# Mutating a minibinder against a membrane-associated phospholipid phosphatase

The surface covered by this minibinder was a largely hydrophobic stretch of helix, with neighboring loops, on a membrane-associated phospholipid phosphatase from Micromonosporaceae. The 66-residue binder laid two helices against it.

Target sequence: MLRERYRSWWWDVALLAGLAGTTWLVAAGVTHDLDLAVRDWCLAHQPDWAYWTARALNLFGQGWLLMYVISGALTVYLLVKRRDWRWALPIVVGYFLTSATAGPMKLLTDRAAPRNPSPNAVELFQDPAGMSFPSGHVVNAIFWWGVIVLLVRQIRPVPVVLERWVRFAPPIIVLGTTTYLAFHWVTDGVAALFLGVFIWRLFLRLPWPRILPQ

Starting binder: KPLRKILKFLLKFLEKLKKKAKKKIKNYDGDDGEYYYELQYLYDEFTIFYKIVKKLLMYEDDDHDQ

The two are predicted to dock like this:
């Protein structure tokens, strides 16, 4: 991670402006033709092999896998090996950061999923109700792979090339697969990119070298 | 006192979120089970956050005993 980037408040403002701007464009209906066209194309072009490949790749953003299984196992290992409760803090703080931002947005925007048959499914703030905006899988792909790398680095070195692949590939894969599977509108994913990067930057602003025992 | 003001704001915000989620749960008469379970999950999360913020606010008040 490039720590110098996290000292600039300009990037945080730009990310929040991007999130707010994307939300406004969706609410105003500006992006609805794009969202509908992408959904319809994806549903029309899903042979079984492509569908199941996308389902498997979508696990790169699966919250229970990334948070409970992978990050959780790493956290338990560090708690046992290092014998200090503070090794639970990255996973606990990460849980609150992701839930306290994406959760309220999902509840308040009330966007139905693309597979909902209603013509109003693409709309924010209208029936039918849903939890589609923003995409939790994309947020998780950005945030929890970051936590995973942070935790693995406490056990062994992580080569820079491996870290770059683990940090860049999952969000791209998940944005593509969740949109392709019609689990999320493409604008759900775009908003999630802004939110995910923003909360990861907030997470890194905490002084982890001073908080975690070495 | 900035911490106390932040905690009071968060408590009020979480109370509004809990009430909105609870109202949606009680008024829901559809058959989308996944939506209903996700809504219940959010309500539980907001309740946990609410309890934590409330306890922190009580500790802040105790530290400034009068």
């Amino acid at each position: 991670m490039l720590r110098e980037r996290y000292r600039s408040w300009w990037w945080d403002v730009a990310l929040l402006a991007g999130l707010a701007g994307t939300t406004w464009l969706v609410a105003a209906g500006v992006t609805h033709d794009l969202d509908l066209a992408v959904r319809d194309w994806c549903l029309a072009h899903q042979p079984d092999w492509a569908y199941w490949t996308a389902r498997a790749l979508n696990l790169f953003g699966q919250g229970w896998l990334l948070m409970y299984v992978i990050s959780g196992a790493l956290t338990v290992y560090l708690l046992v090996k290092r014998r200090d409760w503070r090794w639970a803090l990255p996973i606990v703080v990460g849980y609150f950061l992701t839930s306290a931002t994406a959760g309220p947005m999902k509840l308040l925007t009330d966007r139905a999923a693309p597979r909902n048959p209603s013509p109003n499914a693409v709309e924010l703030f209208q029936d039918p109700a849903g939890m589609s905006f923003p995409s939790g899988h994309v947020v998780n792909a950005i945030f929890w792979w970051g936590v995973i790398v942070l935790l693995v680095r406490q056990i062994r070195p992580v080569p820079v090339v491996l870290e770059r692949w683990v940090r860049f590939a999952p969000p791209i894969i998940v944005l593509g697969t969740t949109t392709y599977l019609a689990f999320h509108w493409v604008t759900d994913g775009v908003a999630a990119l802004f939110l995910g990067v923003f909360i990861w930057r907030l997470f890194l602003r905490l002084p982890w070298p001073r908080i975690l025992p070495q | 006192k900035p911490l106390r003001k932040i905690l009071k704001f968060l408590l009020k915000f979480l109370e509004k979120l809990k009430k909105k989620a609870k109202k949606k749960i009680k008024n829901y008469d559809g058959d989308d089970g996944e939506y209903y379970y996700e809504l219940q999950y959010l309500y539980d999360e907001f309740t946990i956050f609410y309890k934590i913020v409330k306890k922190l606010l009580m500790y802040e008040d105790d530290d400034h005993d009068q």

Nothing was measured experimentally; all structures and binding effects are computational predictions. A script chose the mutations, and each mutant was built from and compared with the working design, the best binder up to that point.

## Lys8→Arg

Predicted binding after Lys8→Arg was about the same. Neither side chain at this position in the binder's first helix made steady contact with the target, and the swap preserved the positive charge. The starting binder remained the working design.

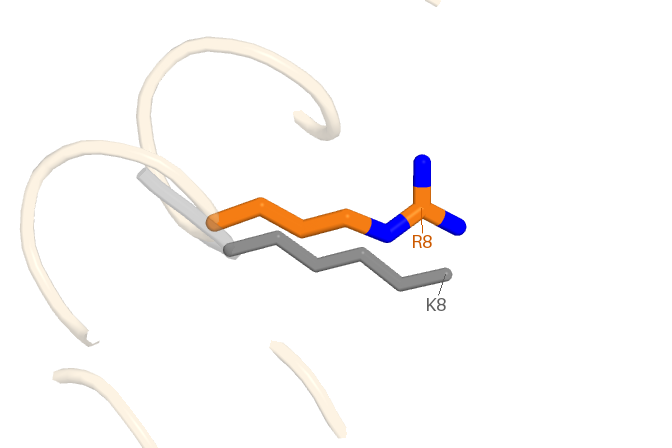
Lys8→Arg, with the old side chain gray and the new one orange; target residues, blue in the close-ups, are too distant to appear here. Each close-up shows one of several predicted models, with close polar atoms joined by dashes; a bond that most other predictions lack is treated as absent in the text.

## Phe49→His

Phe49→His hardly moved predicted binding and was not kept. On the binder's second helix, phenylalanine had rested against target Tyr95, Phe96, Ser99 and Ala100. Histidine retained the packing on Phe96 and hydrogen-bonded to Ser99, while binder Glu45 lost its own bond to that serine. The gain and losses may have canceled.

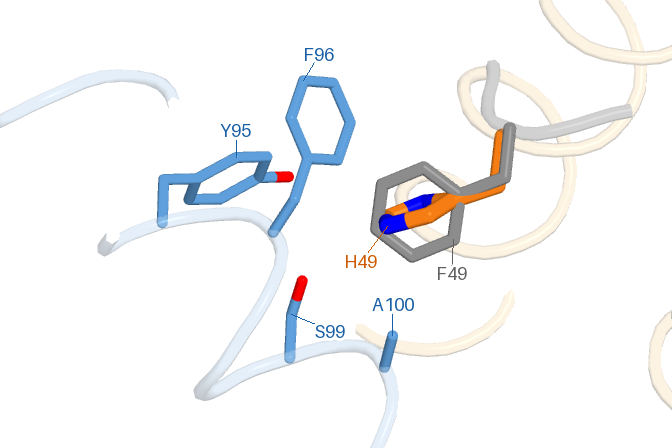
Phe49→His beside target Tyr95, Phe96, Ser99 and Ala100.

## Glu38→Gln

Our model estimated that Glu38→Gln boosted binding, and this mutant became the working design. Glutamate, on the second helix, had formed a salt bridge with target Lys106 and packed against target Met131. Glutamine kept only the packing. Losing a salt bridge does not explain a gain, although a neutral amide may be easier than a charge to place beside a hydrophobic surface.

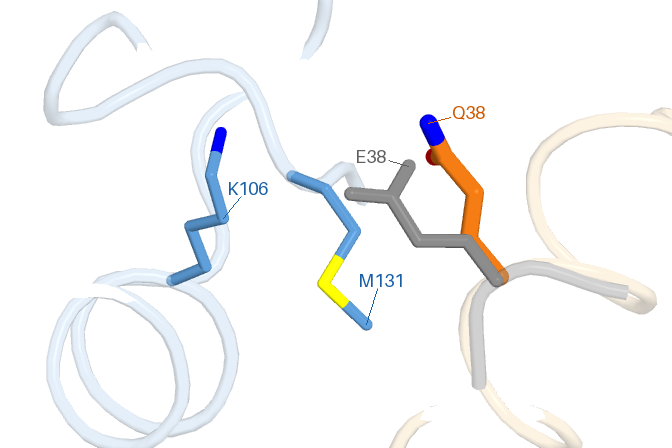
Glu38→Gln with target Lys106 and Met131.

## Gln38→Phe/Tyr41→Asn

The predicted affinity conferred by Gln38→Phe/Tyr41→Asn trailed that of the working design by a wide margin, so both mutations were dropped. Phe38 lay against target Lys106 and Met131, but binder Tyr35, Leu39 and Leu42 all lost their hold on Met131. Tyr41 had only grazed target Tyr68 and Tyr95, and asparagine made no steady contact. The new ring may have crowded its neighbors off the methionine, though neither mutation was tested alone.

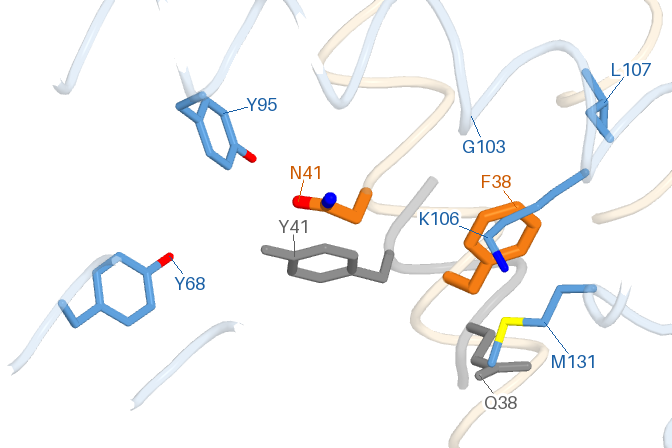
Gln38→Phe/Tyr41→Asn with target residues including Tyr95, Lys106 and Met131.

## Glu45→Asp/Phe49→Asn

With Glu45→Asp/Phe49→Asn included, the binder was expected to outbind the working design, and both mutations were carried forward. Glu45 had hydrogen-bonded to target Tyr95 and Ser99. The shorter aspartate kept the bond to Tyr95 and packed against both. Asn49 supplied the bond to Ser99 and, of the old ring's packing partners, retained target Phe96.

Elsewhere, binder Phe13, Lys20 and Phe46 gained contact with target Pro104, Leu107 and Gly103, respectively. Two smaller polar side chains may have let the helices settle closer while still satisfying the target's hydroxyl groups. Histidine at 49 had also bonded to Ser99 without a predicted gain, so that bond alone was probably not the explanation.

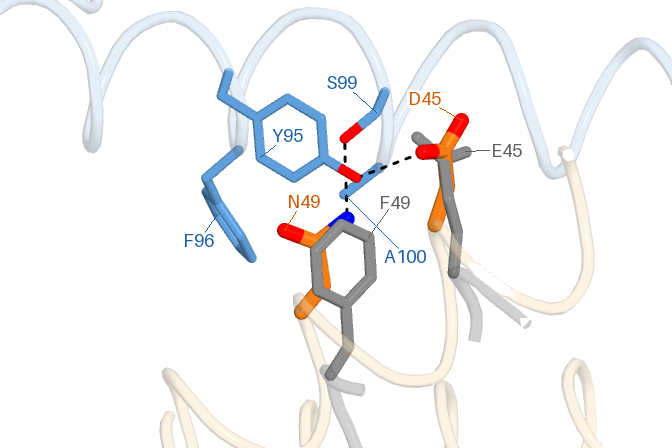
Glu45→Asp/Phe49→Asn facing target Tyr95, Phe96, Ser99 and Ala100.

## Lys24→Asn

Binding after Lys24→Asn was predicted to be much weaker, and lysine stayed. From the first helix, it had packed on target Leu107, hydrogen-bonded to that residue's backbone and formed a salt bridge with target Asp110. Asparagine, short and uncharged, merely brushed this area. Binder Lys20 picked up the salt bridge and nearby packing shifted, apparently without making up the loss.

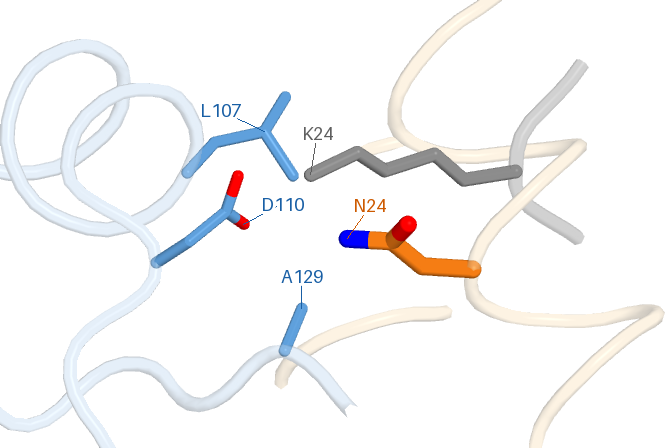
Lys24→Asn near target Leu107, Asp110 and Ala129.

## Lys24→Met/Ile48→Trp

Lys24→Met/Ile48→Trp sharply impaired predicted binding and was set aside. Methionine preserved the packing on target Leu107 but made neither the backbone hydrogen bond nor the salt bridge. On the second helix, Ile48 had leaned on target Tyr95, whereas tryptophan found no steady partner. Either loss could have mattered, but both replacements at 24 were consistent with a need for lysine's charged tip.

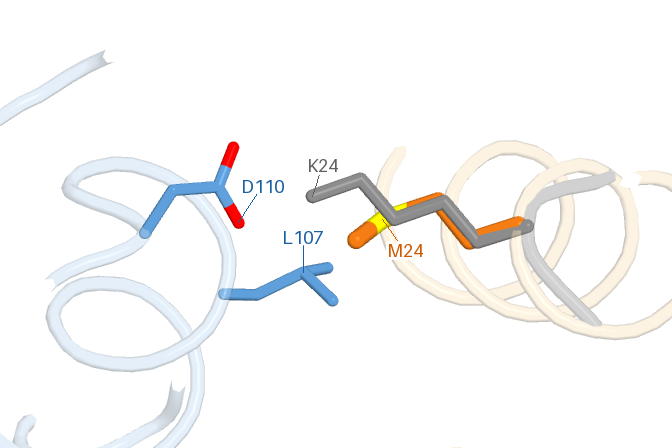
The Lys24→Met mutation with target Leu107 and Asp110.

## Leu39→Phe/Phe46→Trp

Our model estimated that Leu39→Phe/Phe46→Trp greatly diminished binding, and the working design stood. Both positions lay on the second helix, where Leu39 had touched target Met131 and Phe46 had covered target Gly103, Pro104 and Leu107. The mutant could not be placed reliably on the target, so its contacts were unknown. Two larger side chains may have overfilled the interface.

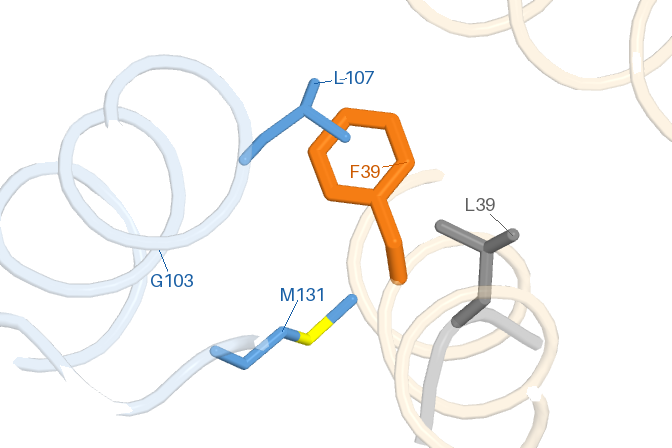
Leu39→Phe overlaid on the earlier design's pose, with target Gly103, Leu107 and Met131.

## Phe46→Tyr/Ile48→Gln

The computed affinity of Phe46→Tyr/Ile48→Gln fell far below that of the working design, and neither mutation was kept. Tyr46 only skimmed the patch that phenylalanine had covered, and Gln48 lost isoleucine's contact with target Tyr95. Binder Asp45 and Asn49 also lost their interactions with target Ser99, and binder Phe13 left target Pro104. Like tryptophan, tyrosine may have been too large for this spot, though the mutation at 48 could have contributed.

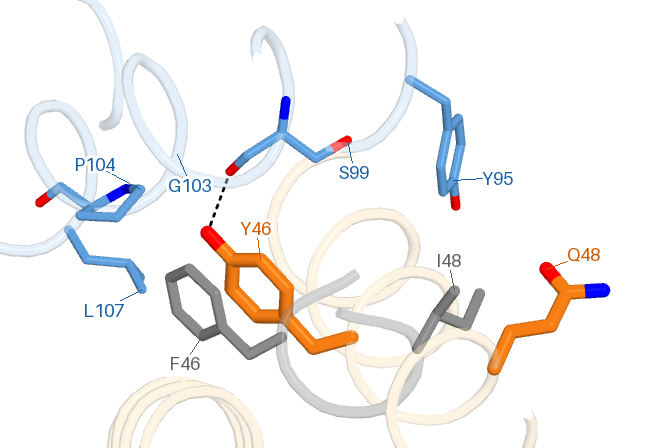
Phe46→Tyr/Ile48→Gln with target Tyr95, Ser99, Gly103, Pro104 and Leu107.

## Ala21→Ile

With Ala21→Ile in place, the binder was expected to underperform the working design, so alanine stayed. Both side chains packed from the first helix against target Leu107. With isoleucine, however, binder Lys24 lost its hydrogen bond to the Leu107 backbone, and binder Phe46 lost contact with the same leucine. The branched side chain probably acted as a wedge.

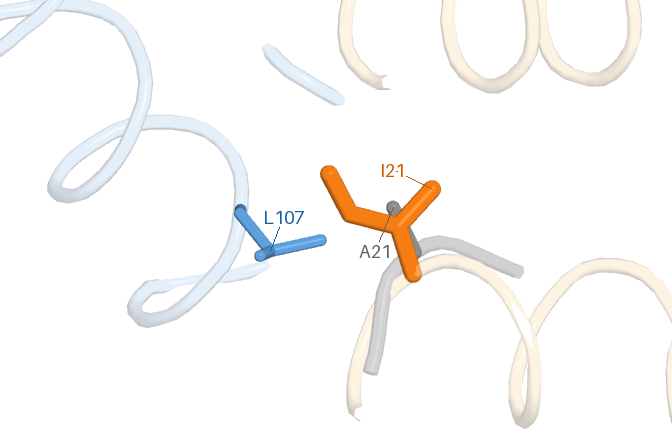
Ala21→Ile against target Leu107.

## Leu14→Ile/Leu42→Ala

Predicted binding after Leu14→Ile/Leu42→Ala was stronger, making this the working design. Position 14, in the first helix, had no steady target contact before or after. Leu42, in the second, had packed on target Gly103, Leu107 and Met131, while alanine only grazed Met131.

Other binder residues gained contacts: Leu17 with target Leu108, Asn49 with target Ala100 and Ile52 with target Phe96. Removing bulk at 42 may have let the binder seat better, although an indirect effect of Ile14 could not be excluded.

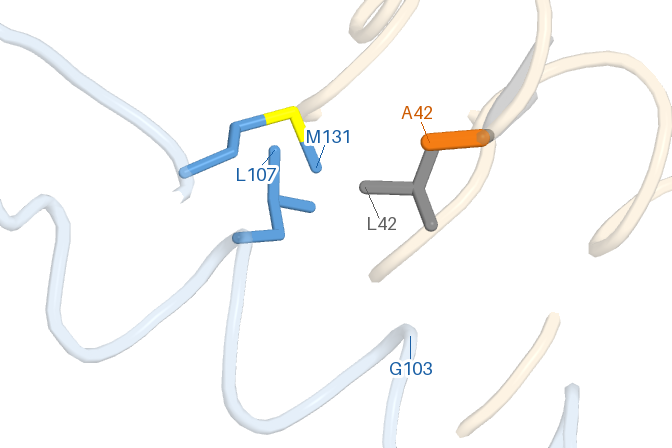
The Leu42→Ala mutation with target Gly103, Leu107 and Met131.

## Lys16→Phe

Lys16→Phe left predicted binding essentially unmoved and was not adopted. This first-helix lysine had no steady target contact. Phenylalanine just reached target Leu108, while binder Phe13 slipped off target Pro104. A ring at the rim apparently buried too little surface to help.

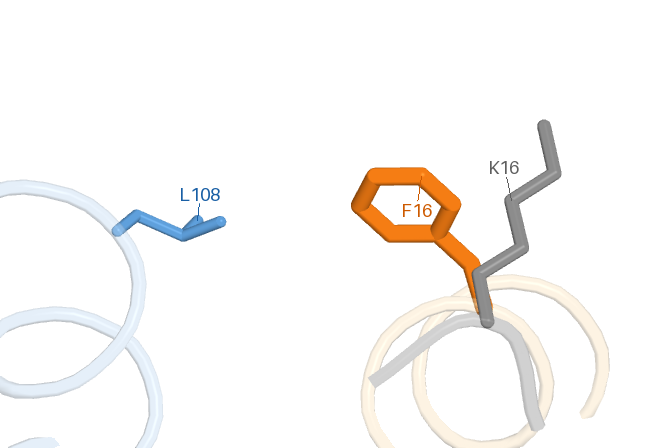
Lys16→Phe near target Leu108.

## Leu17→Lys/Ile48→Arg

Our model estimated that Leu17→Lys/Ile48→Arg severely diminished binding, and both were discarded. Leu17, in the first helix, had packed on target Pro104 and Leu108, and Ile48 on target Tyr95. No trustworthy bound arrangement emerged for the mutant. Placing charges against these largely nonpolar partners was probably costly, though the two effects could not be separated.

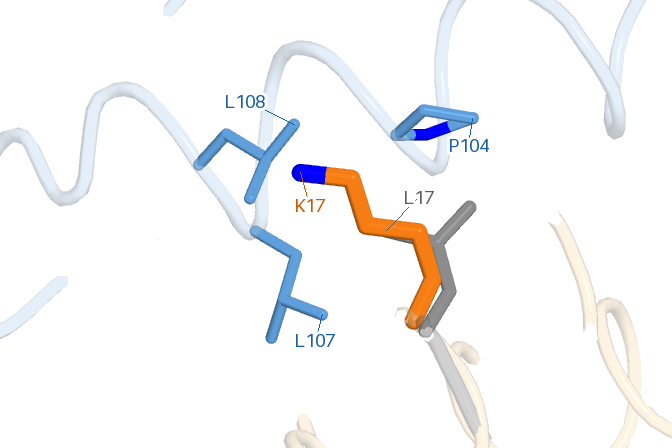
Leu17→Lys overlaid on the earlier design's pose, with target Pro104, Leu107 and Leu108.

## Leu10→Ile/Tyr41→Thr

The predicted affinity conferred by Leu10→Ile/Tyr41→Thr roughly equaled that of the working design, which was retained. Neither position, one on each helix, held steady target contact before or after. This tolerance at 41 hinted that Phe38 had caused the earlier Gln38→Phe/Tyr41→Asn loss, though both the replacement and the background differed.

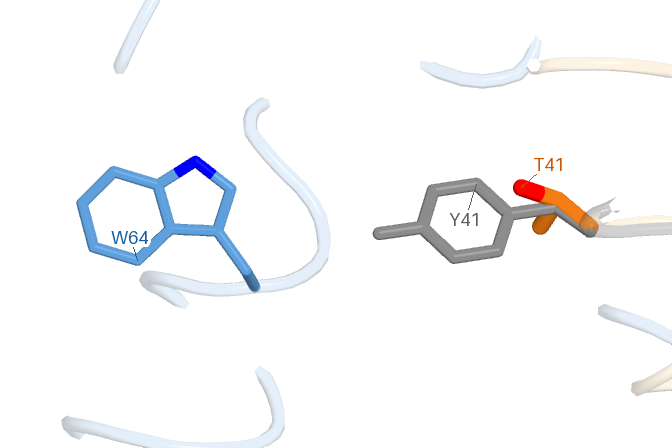
The Tyr41→Thr mutation with target Trp64.

## Phe13→Val/Ala42→Val

With Phe13→Val/Ala42→Val included, the binder was expected to track the working design closely, and the pair was not kept. Val13, in the first helix, gave up phenylalanine's contact with target Pro104, while Val42 packed on target Met131, which alanine had only grazed. The effects may have offset each other, or both may have been small.

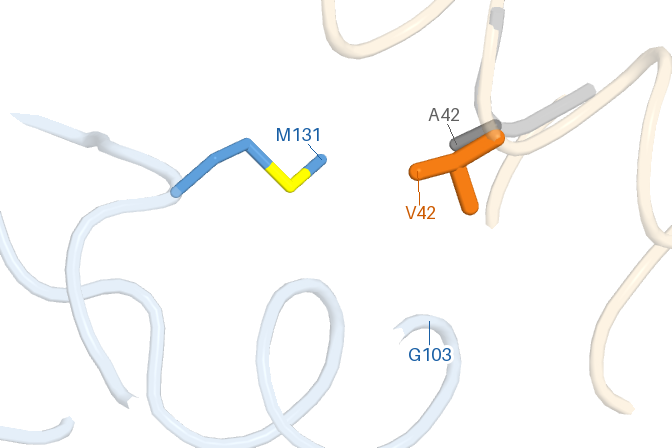
The Ala42→Val mutation with target Gly103 and Met131.

## What the target wants from a binder

The best design carried Leu14→Ile/Glu38→Gln/Leu42→Ala/Glu45→Asp/Phe49→Asn. It was predicted to bind far better than the starting binder, with a confidently modelled interface.

Final binder: KPLRKILKFLLKFIEKLKKKAKKKIKNYDGDDGEYYYQLQYAYDDFTINYKIVKKLLMYEDDDHDQ

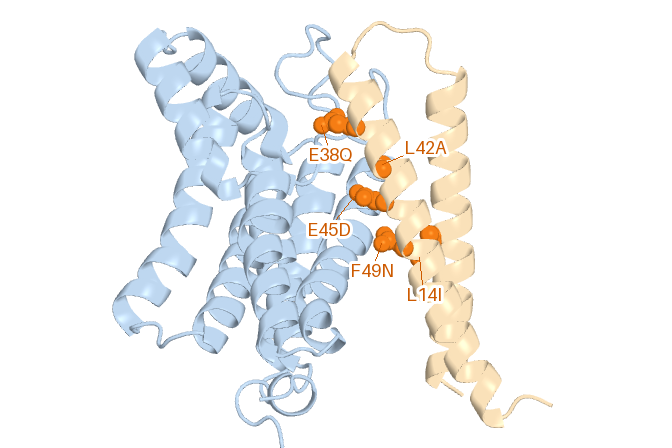
The final complex, with the target pale blue, the binder pale orange and the side chains that differ from the start as orange spheres.

On the binder's first helix, the predictions favored a hydrophobic Leu17 against target Pro104 and Leu108, a small Ala21 against target Leu107, and a long, positively charged Lys24 reaching the Leu107 backbone and target Asp110.

On the second helix, they favored Tyr35, Leu39 and a neutral Gln38 around target Met131, a small residue at 42, and Phe46 over target Gly103, Pro104 and Leu107. The short polar pair Asp45 and Asn49 suited the hydroxyls of target Tyr95 and Ser99, while binder Ile52 and Val53 covered target Phe96. Ile48 on target Tyr95 looked worth preserving, since every mutant replacing it fared much worse, although each carried a second mutation.

The predictions argued against extra bulk at binder position 21 and against removing the charge at 24. Less certainly, because the evidence came from paired mutations, they disfavored larger rings at 38, 39 and 46 and charges at 17 and 48. The mutations tried at peripheral positions 8, 10 and 16 offered no predicted gain.